# A minibinder against a mixed polar and apolar site on a transposase

A surface that mixes apolar side chains, charges and exposed backbone poses a problem of desolvation: a binder gains by covering the apolar groups, but pays for each polar group it takes from water and leaves unpaired. The site considered here is such a surface, formed by strands, loops and a short helix of a transposase from Pseudomonadota. The sequence may represent one domain of the protein. All structures and binding outcomes below are computed predictions, not measurements.

Target sequence: MGSTLHSLCAGAWDERQRRGRTWRGLARYAIDGSTLRTSDTPENRQHFGAQVYASGVVASYPQLRLLTLTALATHLVREAVFGEYGKSEMRYARDLLQAVPDHSLTVFDKGFLSADLLLQLQQAGTERHWLIPAKANSKWERLDPHPTDYRVRMKVSPQAREHNPTLPAYWEARAI

Starting minibinder, 63 residues: MIQIFHDGLPFFIFPRNKNSVLALVIVKDKKSLKEFQKRKDYYRKEIKKLFPNKKVSFLIAEK

Predicted structure:
């Protein structure tokens, strides 16, 4: 079949492929964000906005945020969202959570370490796990003595609990 | 959203409204942009085969 005429729905193909490409029973994904520039047209400036520097100078091109849910076994993008630069990556990441399959491990950049986001991911389905690098200044309470694979308890900030009062005061994760 | 491929070029196809789709194309440089523009009508026709009753619009973005 010639490459010029191939069309593949990435979501359907990913589903067929992940059955043979799991790690410890989990399919692996990544959620990641990018900032992209678009052509400088009045329509794009109105829709996506342009960055305004501290000097008051407006950036020479509009920018958008793109967030992707990518299957790591195949490098195919299962789902994507994009929009104006002024909205945070965290907001776009929430829109991707329903597309994360059950029985999965999703890797995030350290900027996504949020109780609100990660507990929502866990609650959105069955066996939806995550892996995220700790921030340099992360604070946690160690809950057991294992040297390289232990549970930790982290405080949910008062600011986060004011925004979402259903969040617990503390939550647990594994440090490995 | 649907990611599709033609000639190894990925397209991210989003619904825009009931009569159109938006194809987001990410290019890495001006050379790739020029090559895309030369073949834009070809890509529109190929995408329209998948969405025959919808107008295809492009949004080109650069890393």
């Amino acid at each position: 079949m010639g490459s010029t005429l191939h069309s593949l729905c990435a979501g359907a193909w990913d589903e067929r492929q992940r059955r043979g490409r799991t790690w410890r029973g989990l399919a692996r994904y990544a959620i990641d964000g990018s900032t992209l520039r678009t052509s400088d047209t009045p329509e794009n400036r109105q829709h996506f906005g342009a960055q305004v520097y501290a000097s008051g100078v407006v950036a020479s091109y509009p920018q958008l945020r793109l967030l992707t849910l990518t299957a790591l076994a195949t490098h195919l993008v299962r789902e994507a969202v994009f929009g104006e630069y002024g909205k945070s990556e965290m907001r776009y990441a929430r829109d991707l959570l329903q597309a994360v399959p059950d029985h999965s491990l999703t890797v995030f950049d350290k900027g996504f370490l949020s109780a609100d986001l990660l507990l929502q991911l866990q609650q959105a389905g069955t066996e939806r796990h995550w892996l995220i690098p700790a921030k340099a200044n992360s604070k946690w309470e160690r809950l057991d003595p294992h040297p390289t694979d232990y549970r930790v308890r982290m405080k949910v900030s008062p600011q986060a609990r004011e925004h979402n009062p259903t969040l617990p005061a503390y939550w647990e994760a594994r440090a490995i | 959203m649907i990611q599709i491929f033609h000639d190894g070029l990925p397209f991210f196809i989003f619904p825009r409204n009931k009569n159109s789709v938006l194809a987001l194309v990410i290019v890495k440089d001006k050379k790739s942009l020029k090559e895309f523009q030369k073949r834009k009508d070809y890509y529109r026709k190929e995408i329209k085969k998948l969405f025959p009753n919808k107008k295809v619009s492009f949004l080109i973005a650069e890393k």

Each mutant is made from, and compared with, the incumbent, meaning the best design so far.

## Strand 4 and the periphery

What K63P does, in essence, is leave predicted binding as it was. The binder's terminal Lys63 rests against target Leu36, whereas Pro63 makes a backbone hydrogen bond to target Arg37. Binder Leu24 also gains contact with target Leu66. The exchange seems roughly even, and the starting design remains the incumbent.

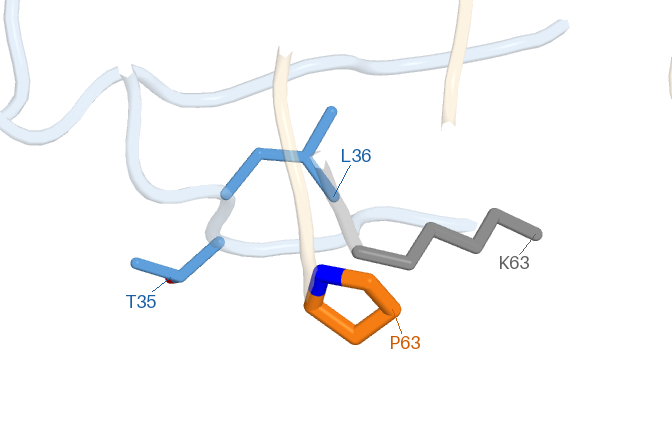
K63P beside target Thr35 and Leu36, with the old side chain in gray, the new one in orange and target residues in blue. In every panel, a dashed line is a polar contact in that particular model; the text counts only contacts that most of the models share.

The modelled interaction between the target and the P10Q mutant is essentially unaffected. Pro10, in binder strand 2, has no persistent partner, and Gln10 only grazes target Val77. The salt bridge from binder Glu62 to target Arg37 disappears at no evident cost. The swap is not kept.

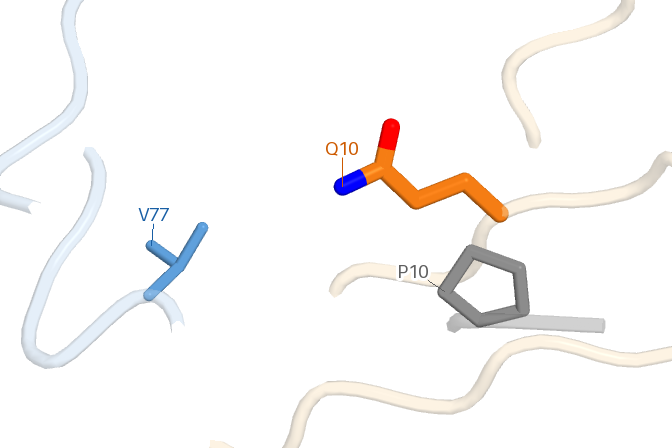
P10Q beside target Val77.

Introducing E35L, N53G and K63P into the binder increases its predicted affinity. Position 35 in the binder's helix and position 53 in a loop make no lasting target contact before or after. Pro63 now both lies against target Leu36 and forms the backbone hydrogen bond to Arg37, while binder Ile60 gains a backbone hydrogen bond to target Thr38. Proline may steady the end of strand 4, but it gave no gain alone, so the credit belongs to the combination. This mutant becomes the incumbent.

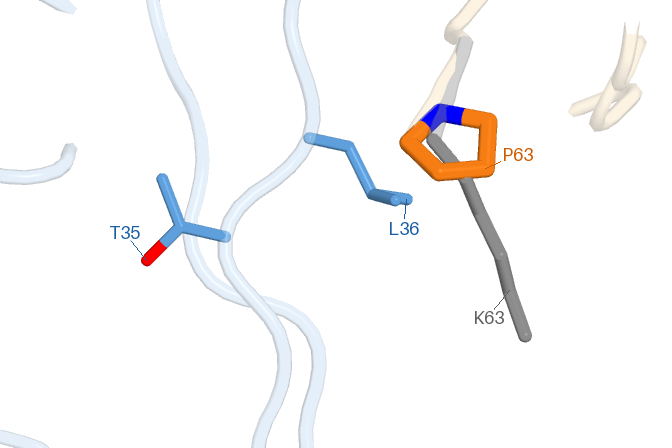
K63P with target Thr35 and Leu36.

The computed outcome of I2R, R16K and K34E for engagement of the target is an improvement. These positions lie in binder strand 1, strand 2 and the helix, respectively, and none holds a target contact with either side chain. The contacts do not explain the gain. All three swaps are carried forward.

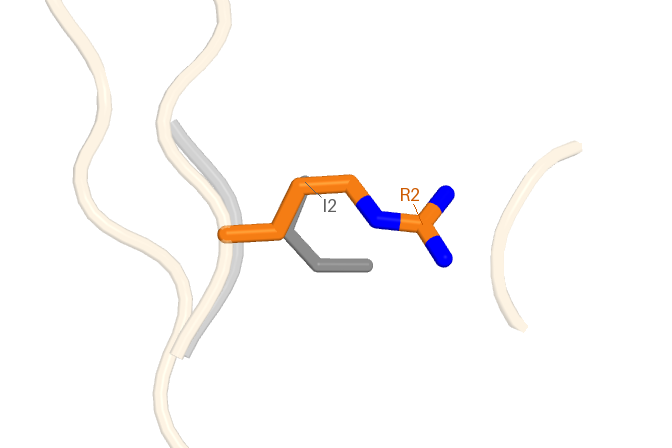
I2R, with no target residue near enough to be drawn.

In mutant I60V, predicted binding is preserved. Binder Ile60, in strand 4, only brushes target Arg37, Thr38 and Ser39 in this comparison, while Val60 makes the backbone hydrogen bond to Thr38 seen earlier with isoleucine. Both residues are β-branched and suit a strand, which may explain their equivalence. The incumbent stands.

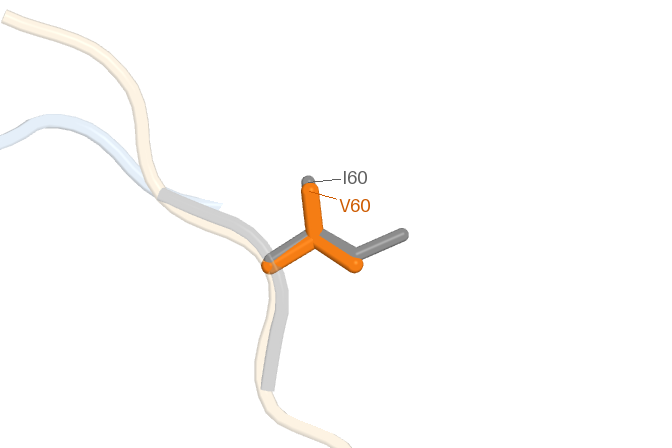
I60V, with no target residue within drawing distance.

## The face of the binder's sheet

L22F, L24V and L59E together appear to impair predicted binding severely. In the incumbent, Leu22 of strand 3 sits against target Phe82, and Leu24 lightly touches target Leu64, Leu66 and Phe82. Leu59 of binder strand 4 covers target Phe48 and Phe82. The mutant cannot be placed reliably on the target, so its contacts are unknown. Reshaping an apolar cluster while adding a charge plausibly spoils the fit, and the swaps are discarded.

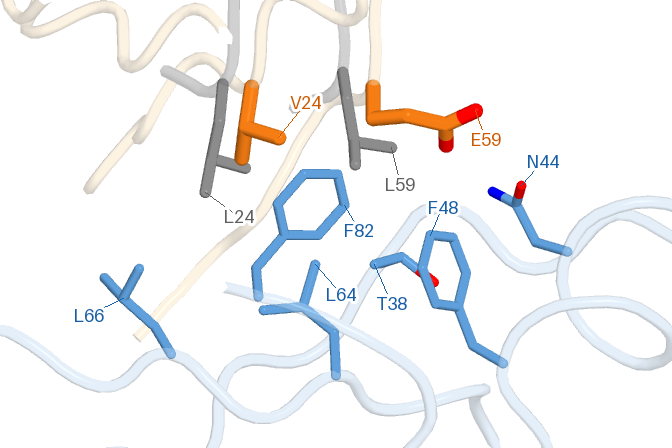
L59E and L24V with target Thr38, Asn44, Phe48, Leu64, Leu66 and Phe82.

What M1E, F14N and A61Y do is reduce predicted binding sharply. Beforehand, binder Met1 lies on target Glu79 and Ala80, Phe14 on target Ala80 and Phe82, and Ala61 on target Leu36. Afterwards, no dependable binding arrangement emerges. Repulsion from Glu79, loss of aromatic packing and crowding near Leu36 are all possible causes, which this mutant cannot separate. The incumbent is retained.

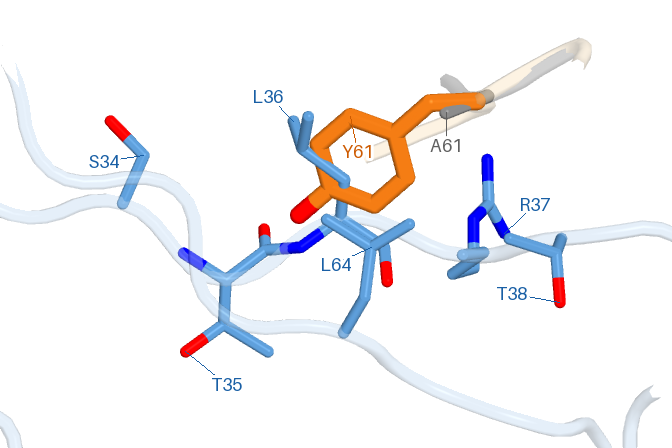
A61Y, laid onto the earlier design's pose, with target Ser34, Thr35, Leu36, Arg37, Thr38 and Leu64.

The modelled interaction between the target and the L59E mutant suffers. Binder Glu59 hydrogen-bonds to target Asn44 but gives up the leucine's packing against Phe48 and Phe82. A carboxylate is costly to desolvate beside these rings, and the new bond probably cannot repay that cost. The swap is dropped. The loss is smaller than with L22F and L24V included, suggesting that one or both added to the earlier damage.

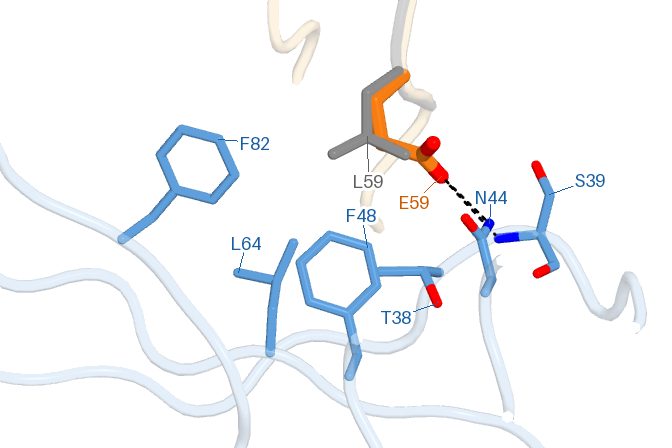
L59E with target Thr38, Ser39, Asn44, Phe48, Leu64 and Phe82.

Introducing F14Y, L24N and I26M greatly decreases the binder's expected affinity. The incumbent's Phe14 rests on target Ala80 and Phe82. Its Leu24 skims target Leu64, Leu66 and Phe82, and its Ile26 skims target Leu36 and Leu66. The mutant's placement is too uncertain to assign contacts. A hydroxyl and an amide may be poorly tolerated over this apolar surface, although no swap is isolated. None is kept.

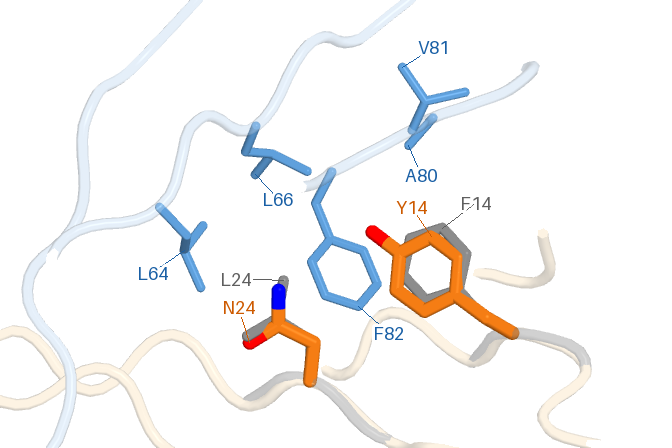
F14Y and L24N, laid onto the earlier design's pose, with target Leu64, Leu66, Ala80, Val81 and Phe82.

## The N-terminal strands and the polar rim

The predicted outcome of H6L for target engagement is an improvement. Neither histidine nor leucine at this position in binder strand 1 has a stable target contact. New packing appears elsewhere: binder Leu22 meets target His47, Leu24 meets target Phe82, and helix residue Phe36 meets target Glu43. The effect is therefore probably indirect, perhaps through better packing within the binder. The H6L mutant becomes the incumbent.

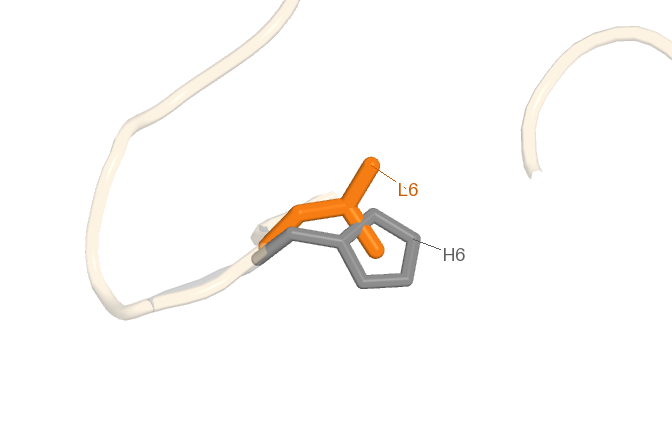
H6L, with the old binder laid onto the new pose and no target residue close enough to draw.

In the mutant carrying F12I, F36I and E62R, predicted binding is diminished. Binder Phe12 covers target Leu66 and Val77, whereas Ile12 merely grazes Ala80, and binder Ile36 loses the contact with target Glu43. Binder Arg62 keeps its backbone pairing and packing with target Arg37, but brings like charges together and forfeits the hydrogen bond to target Ser39.

Elsewhere, the binder gains contacts at target Leu66, Leu76 and Val77 and loses others at Glu43, His47 and Phe82. Smaller side chains and charge repulsion may both contribute. The incumbent stands.

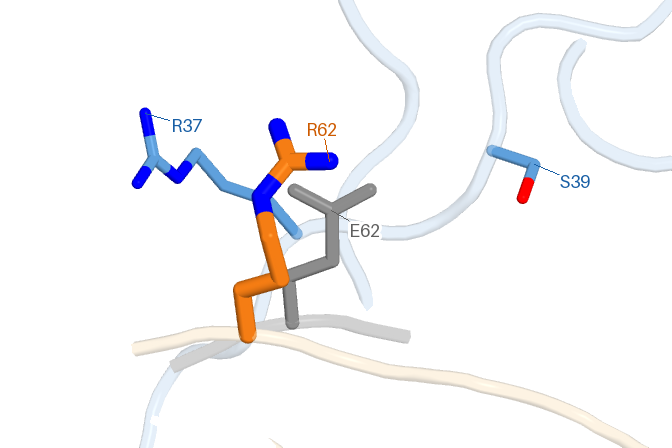
E62R with target Arg37 and Ser39.

F14R, F58Q and E62S appear to impair modelled binding heavily, and the binder adopts a different pose. Binder Arg14 leaves target Ala80 but still lies on Phe82, hydrogen-bonds to its backbone and forms a salt bridge with target Glu84. Binder Gln58 trades the phenylalanine's packing on target Glu43 for a hydrogen bond to Asn44. Binder Ser62 touches target Leu36, losing the backbone pairing with Arg37 and the bond to Ser39. The new polar contacts seemingly fail to replace the original strand pairing and aromatic packing. The swaps are rejected.

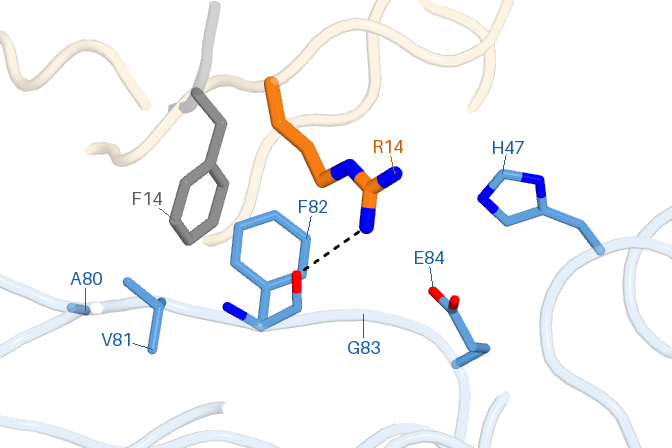
F14R with target His47, Ala80, Val81, Phe82, Gly83 and Glu84.

What M1Y does is reduce predicted binding by a wide margin. Binder Met1 contacts target Glu79 and Ala80, and Tyr1 extends this to Val77 and Arg78. Binder Ile60 also makes its backbone bond to target Thr38. However, binder Leu24 loses its packing on target Phe82, and binder Phe36 and Gln37 lose target Glu43. The bulkier ring may improve its local fit at the expense of the binder's overall seating. Met1 stays.

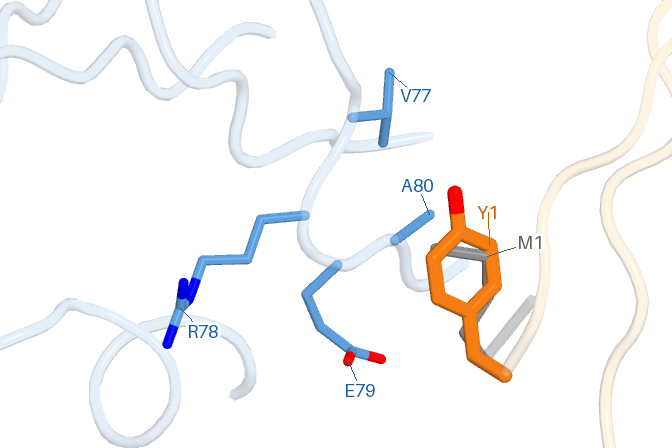
M1Y with target Val77, Arg78, Glu79 and Ala80.

The computed interaction between the target and a P10Q mutant of the present incumbent is essentially unaffected. Neither residue at binder position 10 engages the target consistently, in keeping with the earlier neutral result. The swap is not adopted.

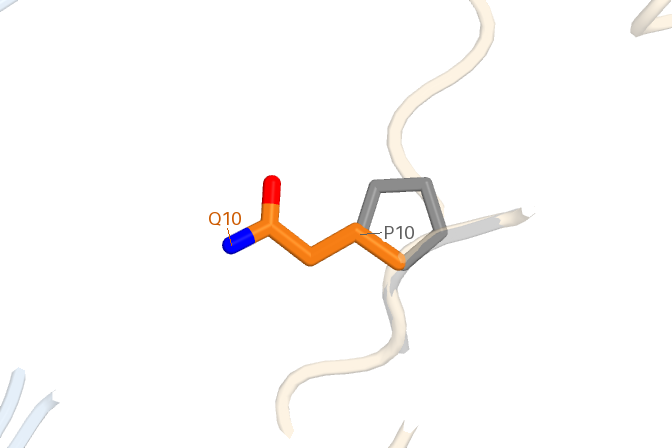
P10Q, with no target residue near enough to be shown.

## The patch around target Phe48 and Phe82

Introducing L59Y into the binder decreases its predicted affinity. Binder Leu59 now fits among target His47, Phe48, Leu64 and Phe82, whereas Tyr59 keeps only the phenylalanines. The backbone bond from binder Ile60 to target Thr38 appears, but binder Leu22 loses target His47, and binder Phe36 and Gln37 lose target Glu43. The flat, larger side chain probably matches this patch less well than leucine. The incumbent is unchanged.

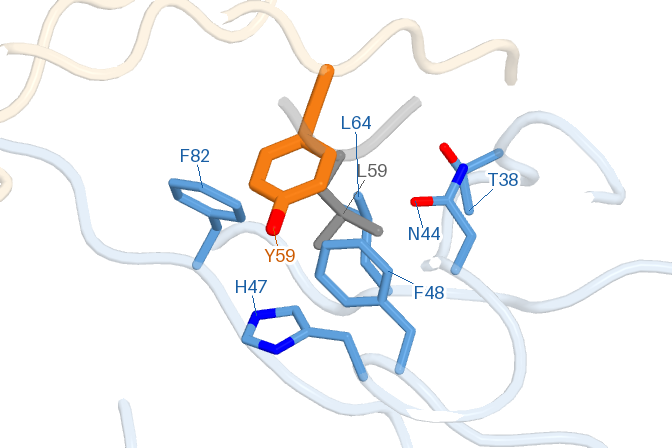
L59Y with target Thr38, Asn44, His47, Phe48, Leu64 and Phe82.

The modelled outcome of F14L, Q37L and L59V for target engagement is a large loss. Binder Leu14 keeps target Phe82 but not Ala80, and binder Leu37 cannot make the glutamine's hydrogen bond to target Glu43. Binder Val59 contacts target Thr38 and Phe48, giving up His47, Leu64 and Phe82.

Binder Phe12 and Leu24 gain contacts with target Phe82 and Leu64, respectively, but binder Phe36 and Lys40 release target Glu43, breaking the lysine's salt bridge. Underfilled packing and a disengaged helix plausibly share the blame. The swaps are not kept.

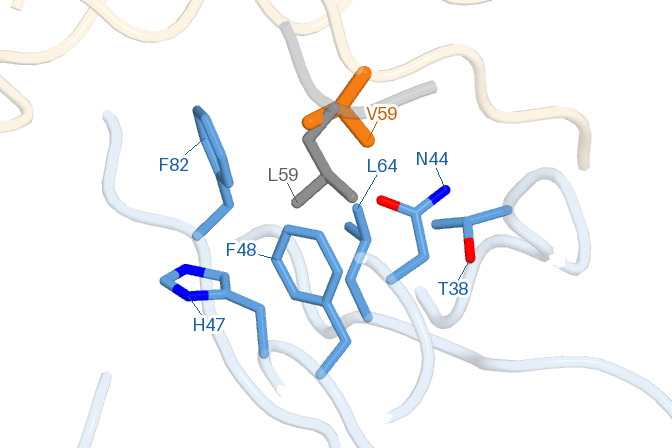
L59V with target Thr38, Asn44, His47, Phe48, Leu64 and Phe82.

## The whole interface

The best design is the incumbent established by H6L, which also carries I2R, R16K, K34E, E35L, N53G and K63P. It is predicted to bind far better than the starting design, and its interface is modelled with confidence.

Final sequence: MRQIFLDGLPFFIFPKNKNSVLALVIVKDKKSLELFQKRKDYYRKEIKKLFPGKKVSFLIAEP

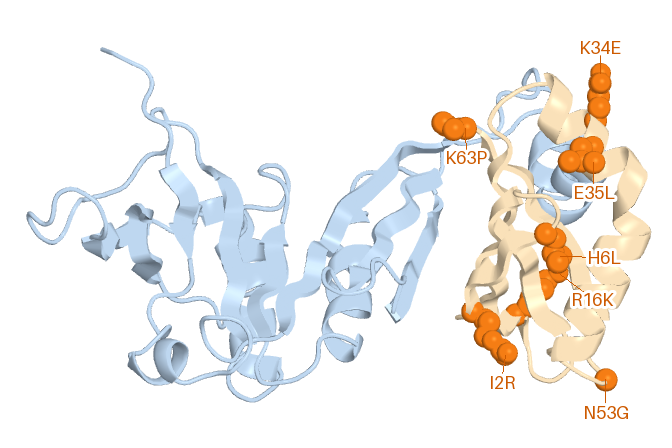
The final complex, with the target in pale blue, the binder in pale orange and side chains that differ from the start as orange spheres.

The predictions favor an apolar sheet face. Binder Phe12 covers target Leu66 and Val77, binder Ile26 and Ala61 meet target Leu36, and binder Phe14, Leu22, Leu24 and Leu59 converge on target Phe82. Single swaps support leucine over glutamate or tyrosine at binder position 59, and flexible methionine over tyrosine at position 1. The case for phenylalanine at 12 and 14, leucine at 22 and 24, and a small residue at 61 rests on combined swaps.

At the rim, the favored design pairs the backbone of binder Glu62 with target Arg37, with the binder's Pro63 alongside. Binder Phe36, Phe58 and Ile60 lie against target Glu43, while binder Gln37 and Lys40 offer it a hydrogen bond donor and a countercharge. Positions outside the interface matter too, most clearly leucine at binder position 6.

The predictions argue against polar or resized side chains on the apolar face and, less certainly, against positive charge beside target Arg37. They favor keeping the sheet's packing, the strand pairing and the helix contacts engaged together, and avoiding swaps that add local contacts at their expense.